Engineer: A lone phenylalanine sits among acidic side chains at this site on the target, an FeS cluster biogenesis domain-containing protein from leotiomyceta.

The target sequence is: MTITPRASRRLSEITRKDNKPKTCLRISVESGGCHGFQYLMSLTSTDKVSREEDTLFEADDGTEAKVVLDEPSLELLKGSKVDYTMELIGSQFKIVDNPLATSSCGCGTSFDIKA

The starting 94-residue minibinder is: SSRLRLIRIQLAIQSRQILRRFIEREEAAGPGVEITEADIDAPLAALRDYFRELVAERGLSPEEVREVERVLRKLQRKMRRKIRLFRERRAARQ

The two are predicted to dock like this:
């Protein structure tokens, strides 16, 4: 998984503003919705990362931005990028360039995968 | 095969969702409510029910069913371990 400069900058801003150096972004794939799967994003702490079941990704751009995925989510998100966008209706982290995704809703929060 | 890989991933995600819902419910109920072995069997049965739905929906061959059932049993063992660990940790807090 790759962390874009926009996503890393936003995560670093959140970490600094909250004065919580252990902040990381958890990305999960959940079942449900009209397309079968959804991306879920939440802020968490590196203290809550399981050494056995989680994979931690660090940005390579000099920031301390960190993203964590569990094993099944990693299987569906390999080769994807996490980005941060500012849109008319709001700002959000989102997944882009998911190699397995074949369709999604217009908002980009749900997807189907290739058979 | 790629369809068996997908089914394995779907089982793993469903297992995580079932476990999370079980733990959340038990935390909301509080430490005074005992978690029995019958309580642990319920989420395991729920995962097997989901497995059966996938088999029927995808029309898996008997060989494919055997392969996916091995994965199911592995996930059920892992789920049981995690629920028992949660029970131990909660009891230790009392």
């Amino acid at each position: 998984m790759t962390i874009t400069p926009r996503a890393s900058r936003r995560l670093s801003e959140i970490t600094r503003k909250d004065n919580k150096p252990k902040t990381c972004l958890r990305i999960s794939v959940e079942s449900g919705g009209c397309h079968g799967f959804q991306y879920l994003m939440s802020l968490t702490s590196t203290d809550k990362v399981s050494r056995e079941e989680d994979t931690l990704f660090e940005a390579d751009d000099g920031t301390e931005a960190k993203v964590v995925l569990d094993e099944p989510s990693l299987e569906l998100l390999k080769g994807s990028k996490v980005d941060y966008t500012m849109e008319l209706i709001g700002s959000q982290f989102k997944i882009v360039d998911n190699p397995l995704a074949t369709s999604s809703c217009g908002c980009g929060t749900s997807f189907d995968i290739k058979a | 095969s790629s369809r068996l890989r997908l089914i394995r991933i779907q089982l793993a995600i469903q297992s995580r969702q079932i476990l999370r819902r079980f733990i959340e419910r038990e935390e909301a109920a509080g430490p005074g409510v005992e978690i029995t072995e019958a309580d642990i069997d319920a989420p395991l049965a729920a995962l097997r029910d989901y497995f059966r739905e996938l088999v029927a929906e995808r029309g898996l061959s008997p060989e494919e069913v055997r392969e996916v059932e091995r994965v199911l049993r592995k996930l059920q063992r892992k789920m049981r371990r995690k629920i028992r660990l949660f029970r131990e940790r909660r009891a230790a807090r009392q």

Analyst: Every structure and binding effect here is a prediction model's presumably reasonable guess, not a measurement. The binder's first helix lies against target F37, P72 and L76 and pairs arginines with target E30, D70 and E75. Its third helix reaches target E53.

Engineer: Binder R8 has no steady contact, I13 rests on target E30 and F37, and R20 pairs with E30. Could R8→E/I13→T/R20→N boost affinity?

Analyst: No, predicted binding falls sharply, and no reliable pose emerges. Losing nonpolar packing and positive charge beside an acidic surface may both contribute.

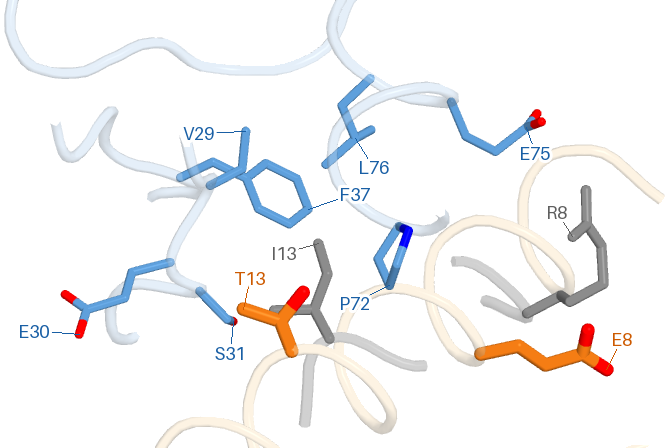
I13→T/R8→E near target E30, F37 and P72, with old side chains gray, new ones orange and target residues blue. Here and below, any dashes link polar atoms that lie close in one sampled model; the text goes by what most predictions agree on, which may be fewer bonds.

Engineer: Binder S2 grazes target A115, I9 meets target E75 and L76, and A12 meets target P72. Is S2→L/I9→V/A12→M a weaker or stronger partner?

Analyst: Stronger, the predictions suggest, so it becomes the parent sequence. L2 packs against A115, V9 adds P72, and M12 spans target E71 and P72. Broader nonpolar coverage may outweigh some contacts lost at binder I13 and R16.

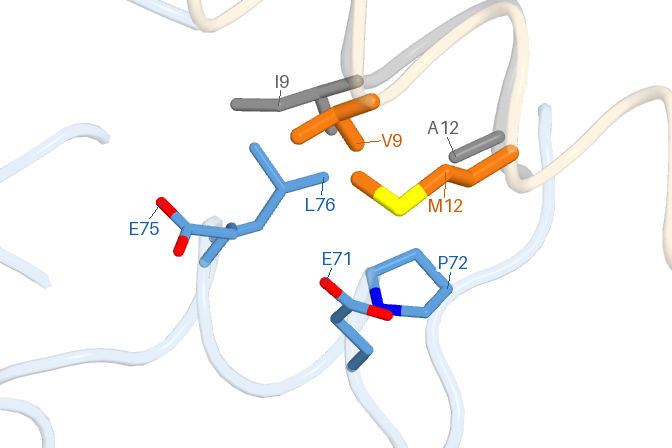
I9→V/A12→M beside target E71, P72, E75 and L76.

Engineer: Is L2→E/M12→H/R16→H favourable or unfavourable? Binder L2 and M12 pack as just described, while R16 hydrogen-bonds to the target's V29 backbone and forms salt bridges with E30 and D70.

Analyst: Very unfavourable, as modelled, with no dependable pose. Histidine is shorter than arginine and mostly neutral, so it probably cannot bridge those acids, though all three mutations could matter.

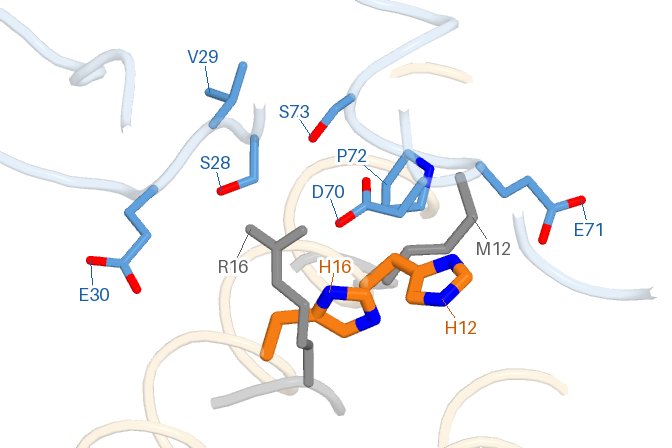
R16→H/M12→H near target V29, E30, D70, E71 and P72.

Engineer: Could R16→F/K74→N improve binding? It replaces that same bridging arginine and binder K74, which has no steady contact from helix 3.

Analyst: No, binding is expected to drop steeply. The binder cannot be placed confidently, plausibly because phenylalanine offers the acids neither charge nor hydrogen bonds.

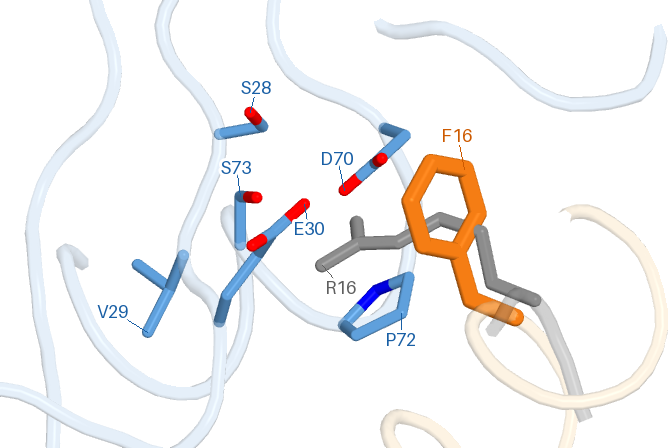
R16→F near target V29, E30 and D70.

Engineer: Is R5→L/V9→S/R16→K weaker or stronger? Binder R5 pairs with target E75, V9 covers target P72, E75 and L76, and R16 bridges its acids.

Analyst: Much weaker, by prediction. L5 rests on E75, S9 keeps only L76, and K16 holds target D70 but loses V29 and E30. Charge alone may not replace arginine's branched hydrogen-bonding tip, although the other mutations cloud that inference.

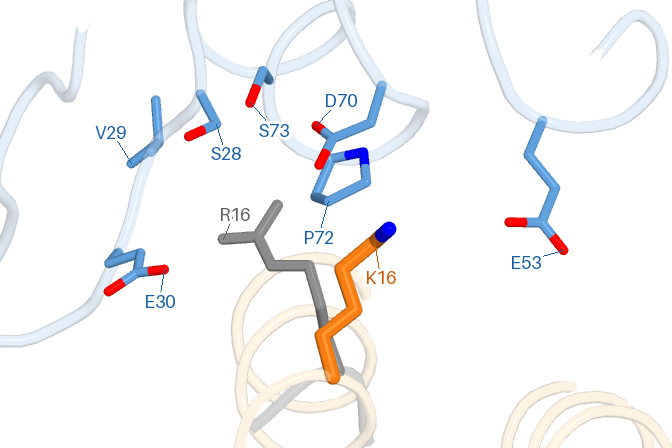
R16→K near target V29, E30 and D70.

Engineer: In the parent sequence, L6 touches target F37, and M12 target E71 and P72. Is L6→M/M12→Y favourable?

Analyst: It is predicted to be highly unfavourable. M6 meets target I113 instead, and Y12 keeps only P72. A rigid ring may fit there less well than flexible methionine, but neither mutation is isolated.

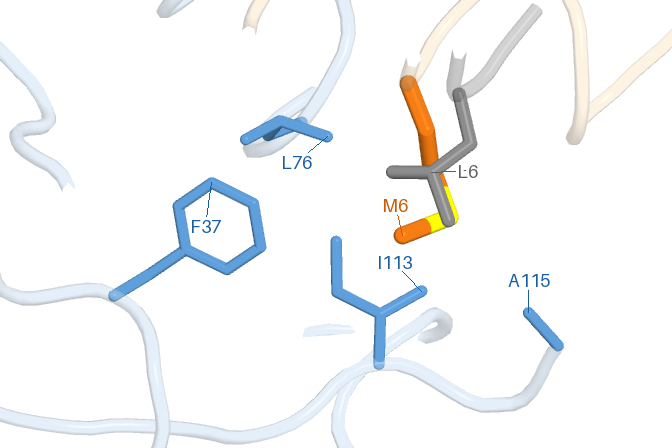
L6→M among target F37, L76, I113 and A115.

Engineer: Could L6→M/R16→V raise affinity, changing the binder's leucine on target F37 and its arginine at target V29, E30 and D70?

Analyst: No, computed binding is far weaker. M6 reaches target L76 and I113, but V16 only brushes D70. Valine is presumably too short and nonpolar to sustain that network.

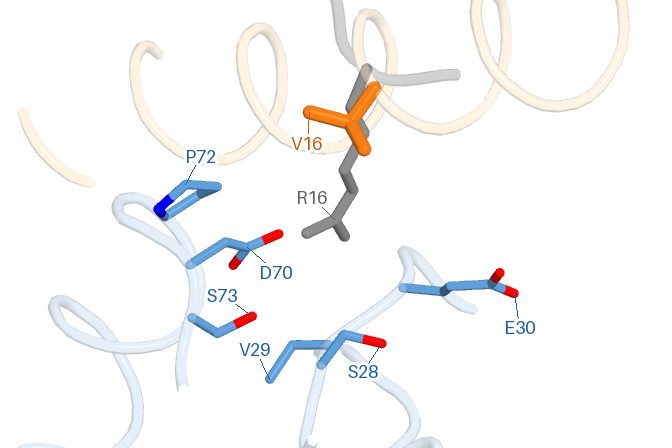
R16→V near target V29, E30 and D70.

Engineer: Binder L2 sits on target A115, and K82, in helix 3, pairs with target E53. Is L2→Y/K82→H a weaker or stronger partner?

Analyst: Weaker, in the model. Y2 packs against target K114 and A115 and hydrogen-bonds to the K114 backbone, but H82 loses E53 and binder R5 loses its bridge to target E75. Those losses may outweigh the gains, even though binder K78 picks up E53.

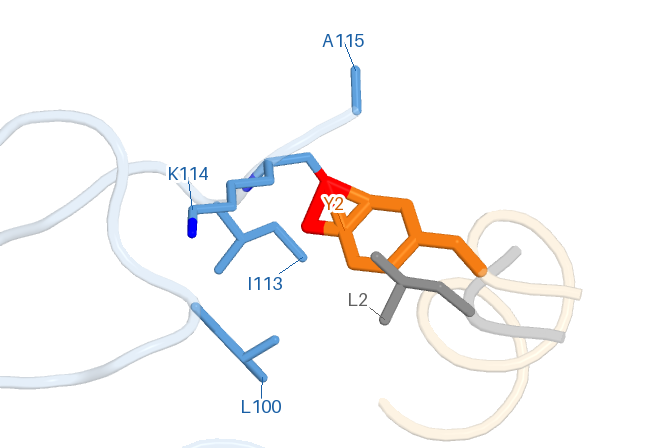
L2→Y beside target I113, K114 and A115.

Engineer: Is M12→F/K74→R favourable or unfavourable? Binder M12 covers target E71 and P72, while K74 has no lasting partner.

Analyst: Unfavourable, by prediction. R74 gains a salt bridge to E71, but F12 touches only P72. The new charge pair apparently cannot make up for replacing methionine.

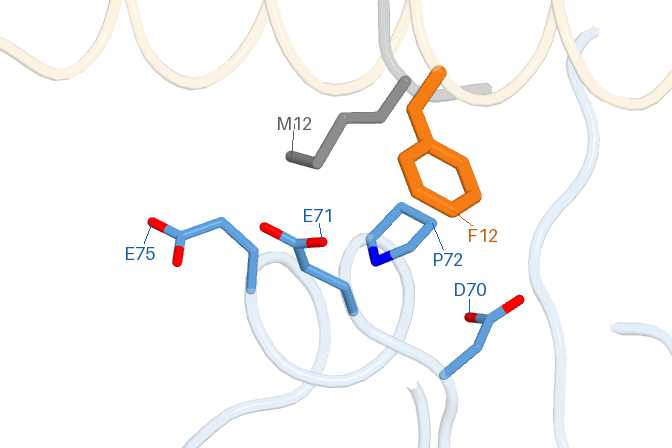
M12→F near target E71 and P72.

Engineer: Binder R5 pairs with target E75, and Q10 currently has no steady contact. Could R5→F/Q10→M boost binding?

Analyst: Yes, predicted binding improves, making this the parent sequence. F5 lies against target E75, L76 and L100, while M10 finds no regular partner. Covering those leucines may be worth more than the salt bridge, though M10 could contribute.

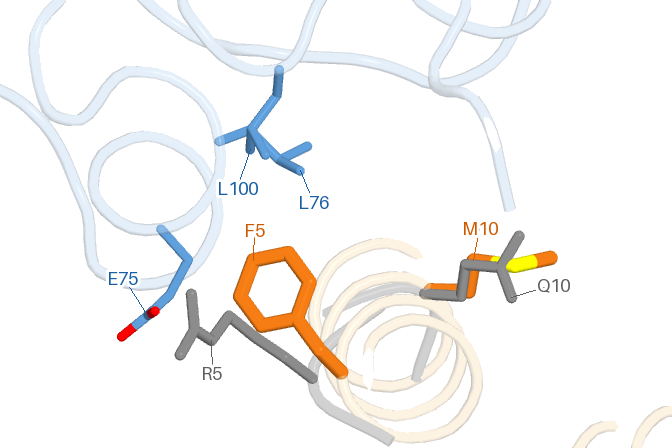
R5→F/Q10→M with target E75, L76 and L100.

Engineer: Binder Q17 only skims target E30, and V71, in helix 3, makes no steady contact. Is Q17→N/V71→K weaker or stronger?

Analyst: Stronger, as modelled, and both mutations carry forward. N17 hydrogen-bonds to E30, and binder M10 now meets target F37. The shorter amide may fit better, while K71, still without a partner, might complement the target's negative charge.

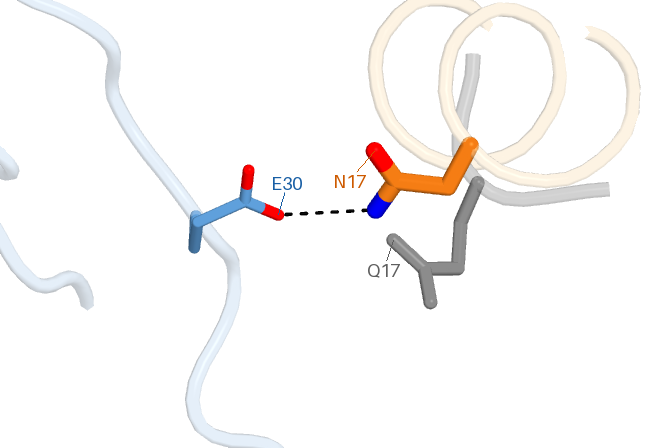
Q17→N beside target E30.

Engineer: Is K82→R/R87→A favourable or unfavourable? Binder K82 packs and pairs with target E53, while R87, also in helix 3, holds nothing steadily.

Analyst: Neither; the prediction looks neutral, so the parent sequence stays. R82 keeps both interactions and A87 adds none, suggesting either positive side chain serves at 82.

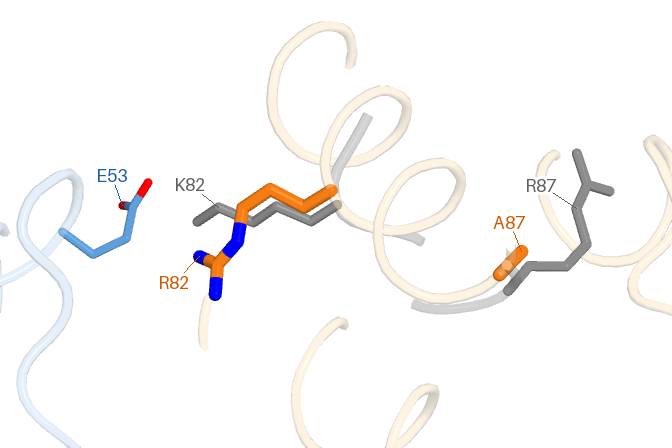
K82→R/R87→A with target E53.

Engineer: Binder F5 now covers target E75 and L76, and M12 target E71 and P72. Could F5→H/M12→Y strengthen binding?

Analyst: No, modelled binding weakens greatly. H5 hydrogen-bonds to E75 but leaves L76, Y12 keeps only P72, and the pose shifts, with binder N17 losing its bond to target E30. Poorer packing at both positions may unseat the helix.

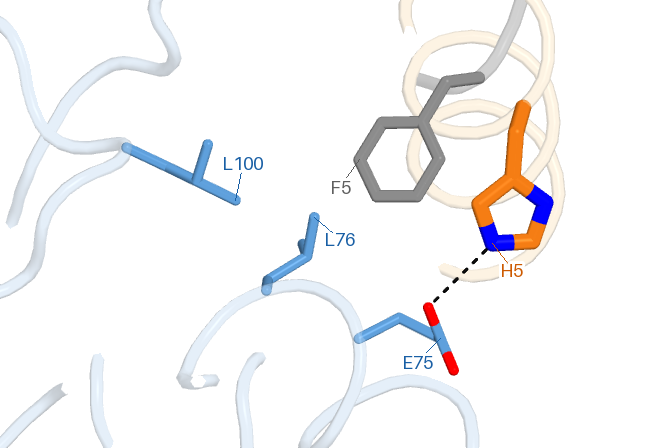
F5→H near target E75, L76 and L100.

Engineer: Is M12→Y/I13→L/R20→K a weaker or stronger partner? Binder M12 spans target E71 and P72, I13 meets target F37 and P72, and R20 hardly reaches target E30.

Analyst: Far weaker, the predictions say. Yet Y12 and L13 keep those contacts, Y12 adds a hydrogen bond to E71, and K20 loses only a marginal touch. The contacts don't explain this result.

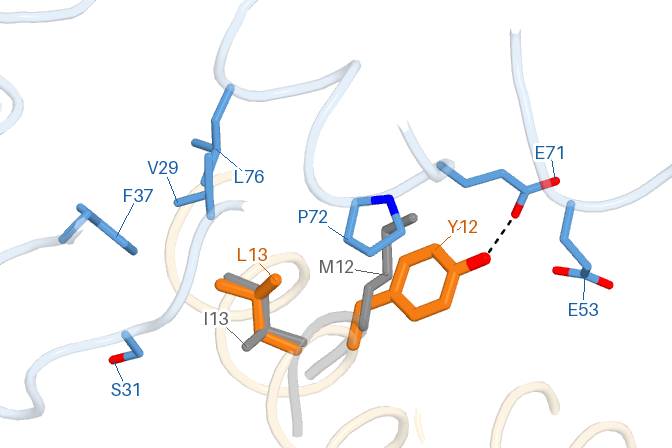
I13→L/M12→Y among target F37, E71 and P72.

Engineer: Binder K82 pairs with target E53, and nearby L85 has no stable contact. Is K82→R/L85→R favourable?

Analyst: It is predicted to be neutral and isn't kept. R82 retains E53, and R85 gains a salt bridge to target E52, perhaps too exposed to water to add much.

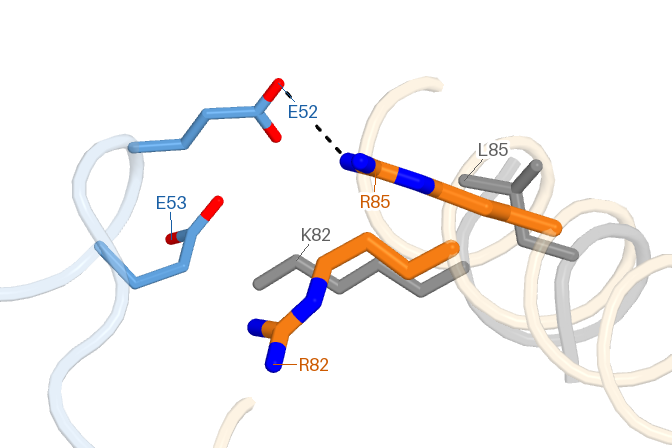
K82→R/L85→R beside target E52 and E53.

Engineer: Could R58→H/K82→R boost affinity? Binder R58, in helix 2, has no steady contact, and K82 holds target E53.

Analyst: No, computed binding stays level, and the parent sequence stands. H58 gains no partner and R82 preserves the E53 pairing, so the interface probably changes little.

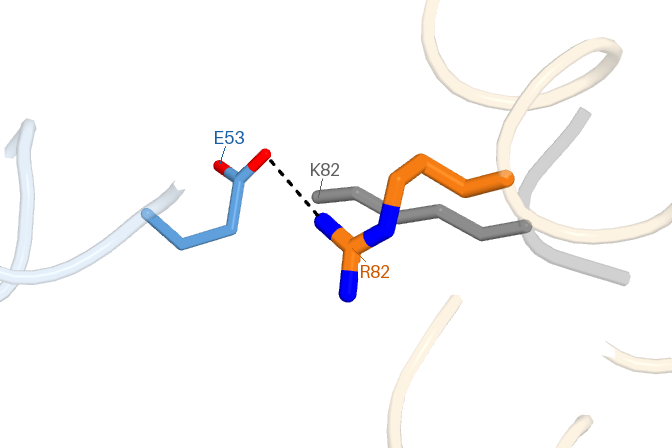
K82→R beside target E53.

Engineer: Which design is best overall?

Analyst: The one carrying S2→L/R5→F/I9→V/Q10→M/A12→M/Q17→N/V71→K, predicted to bind far better than the start, with a confidently modelled interface: SLRLFLIRVMLMIQSRNILRRFIEREEAAGPGVEITEADIDAPLAALRDYFRELVAERGLSPEEVREVERKLRKLQRKMRRKIRLFRERRAARQ

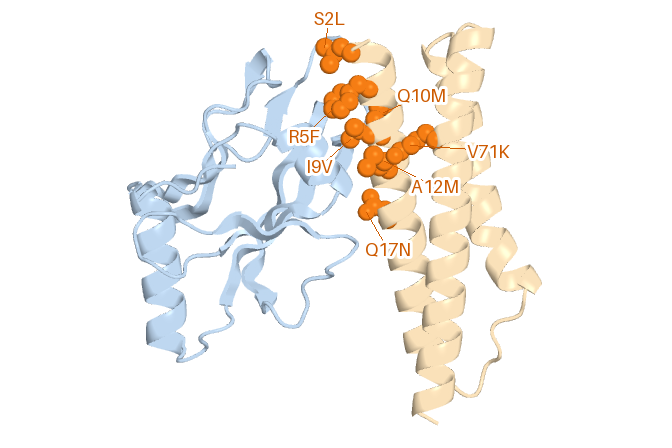
The final complex, with the target pale blue, the binder pale orange and side chains that differ from the start as orange spheres.

Engineer: What does this target want from a binder?

Analyst: The predictions favour a nonpolar face on helix 1: L2 and L6 at target I113, F5 and V9 over target E75 and L76, M10 and I13 on target F37, and flexible M12 across target E71 and P72. Beyond that face, they favour R16 linking target V29, E30 and D70, with N17 bonding to E30. From helix 3, K78 and either lysine or arginine at 82 meet target E53.

Mutations always come in groups here, so individual roles remain inferences. Still, the predictions argue against replacing binder R16, putting a ring at 12, or placing small polar side chains at 9 or 13, and an extra peripheral salt bridge brings no evident gain.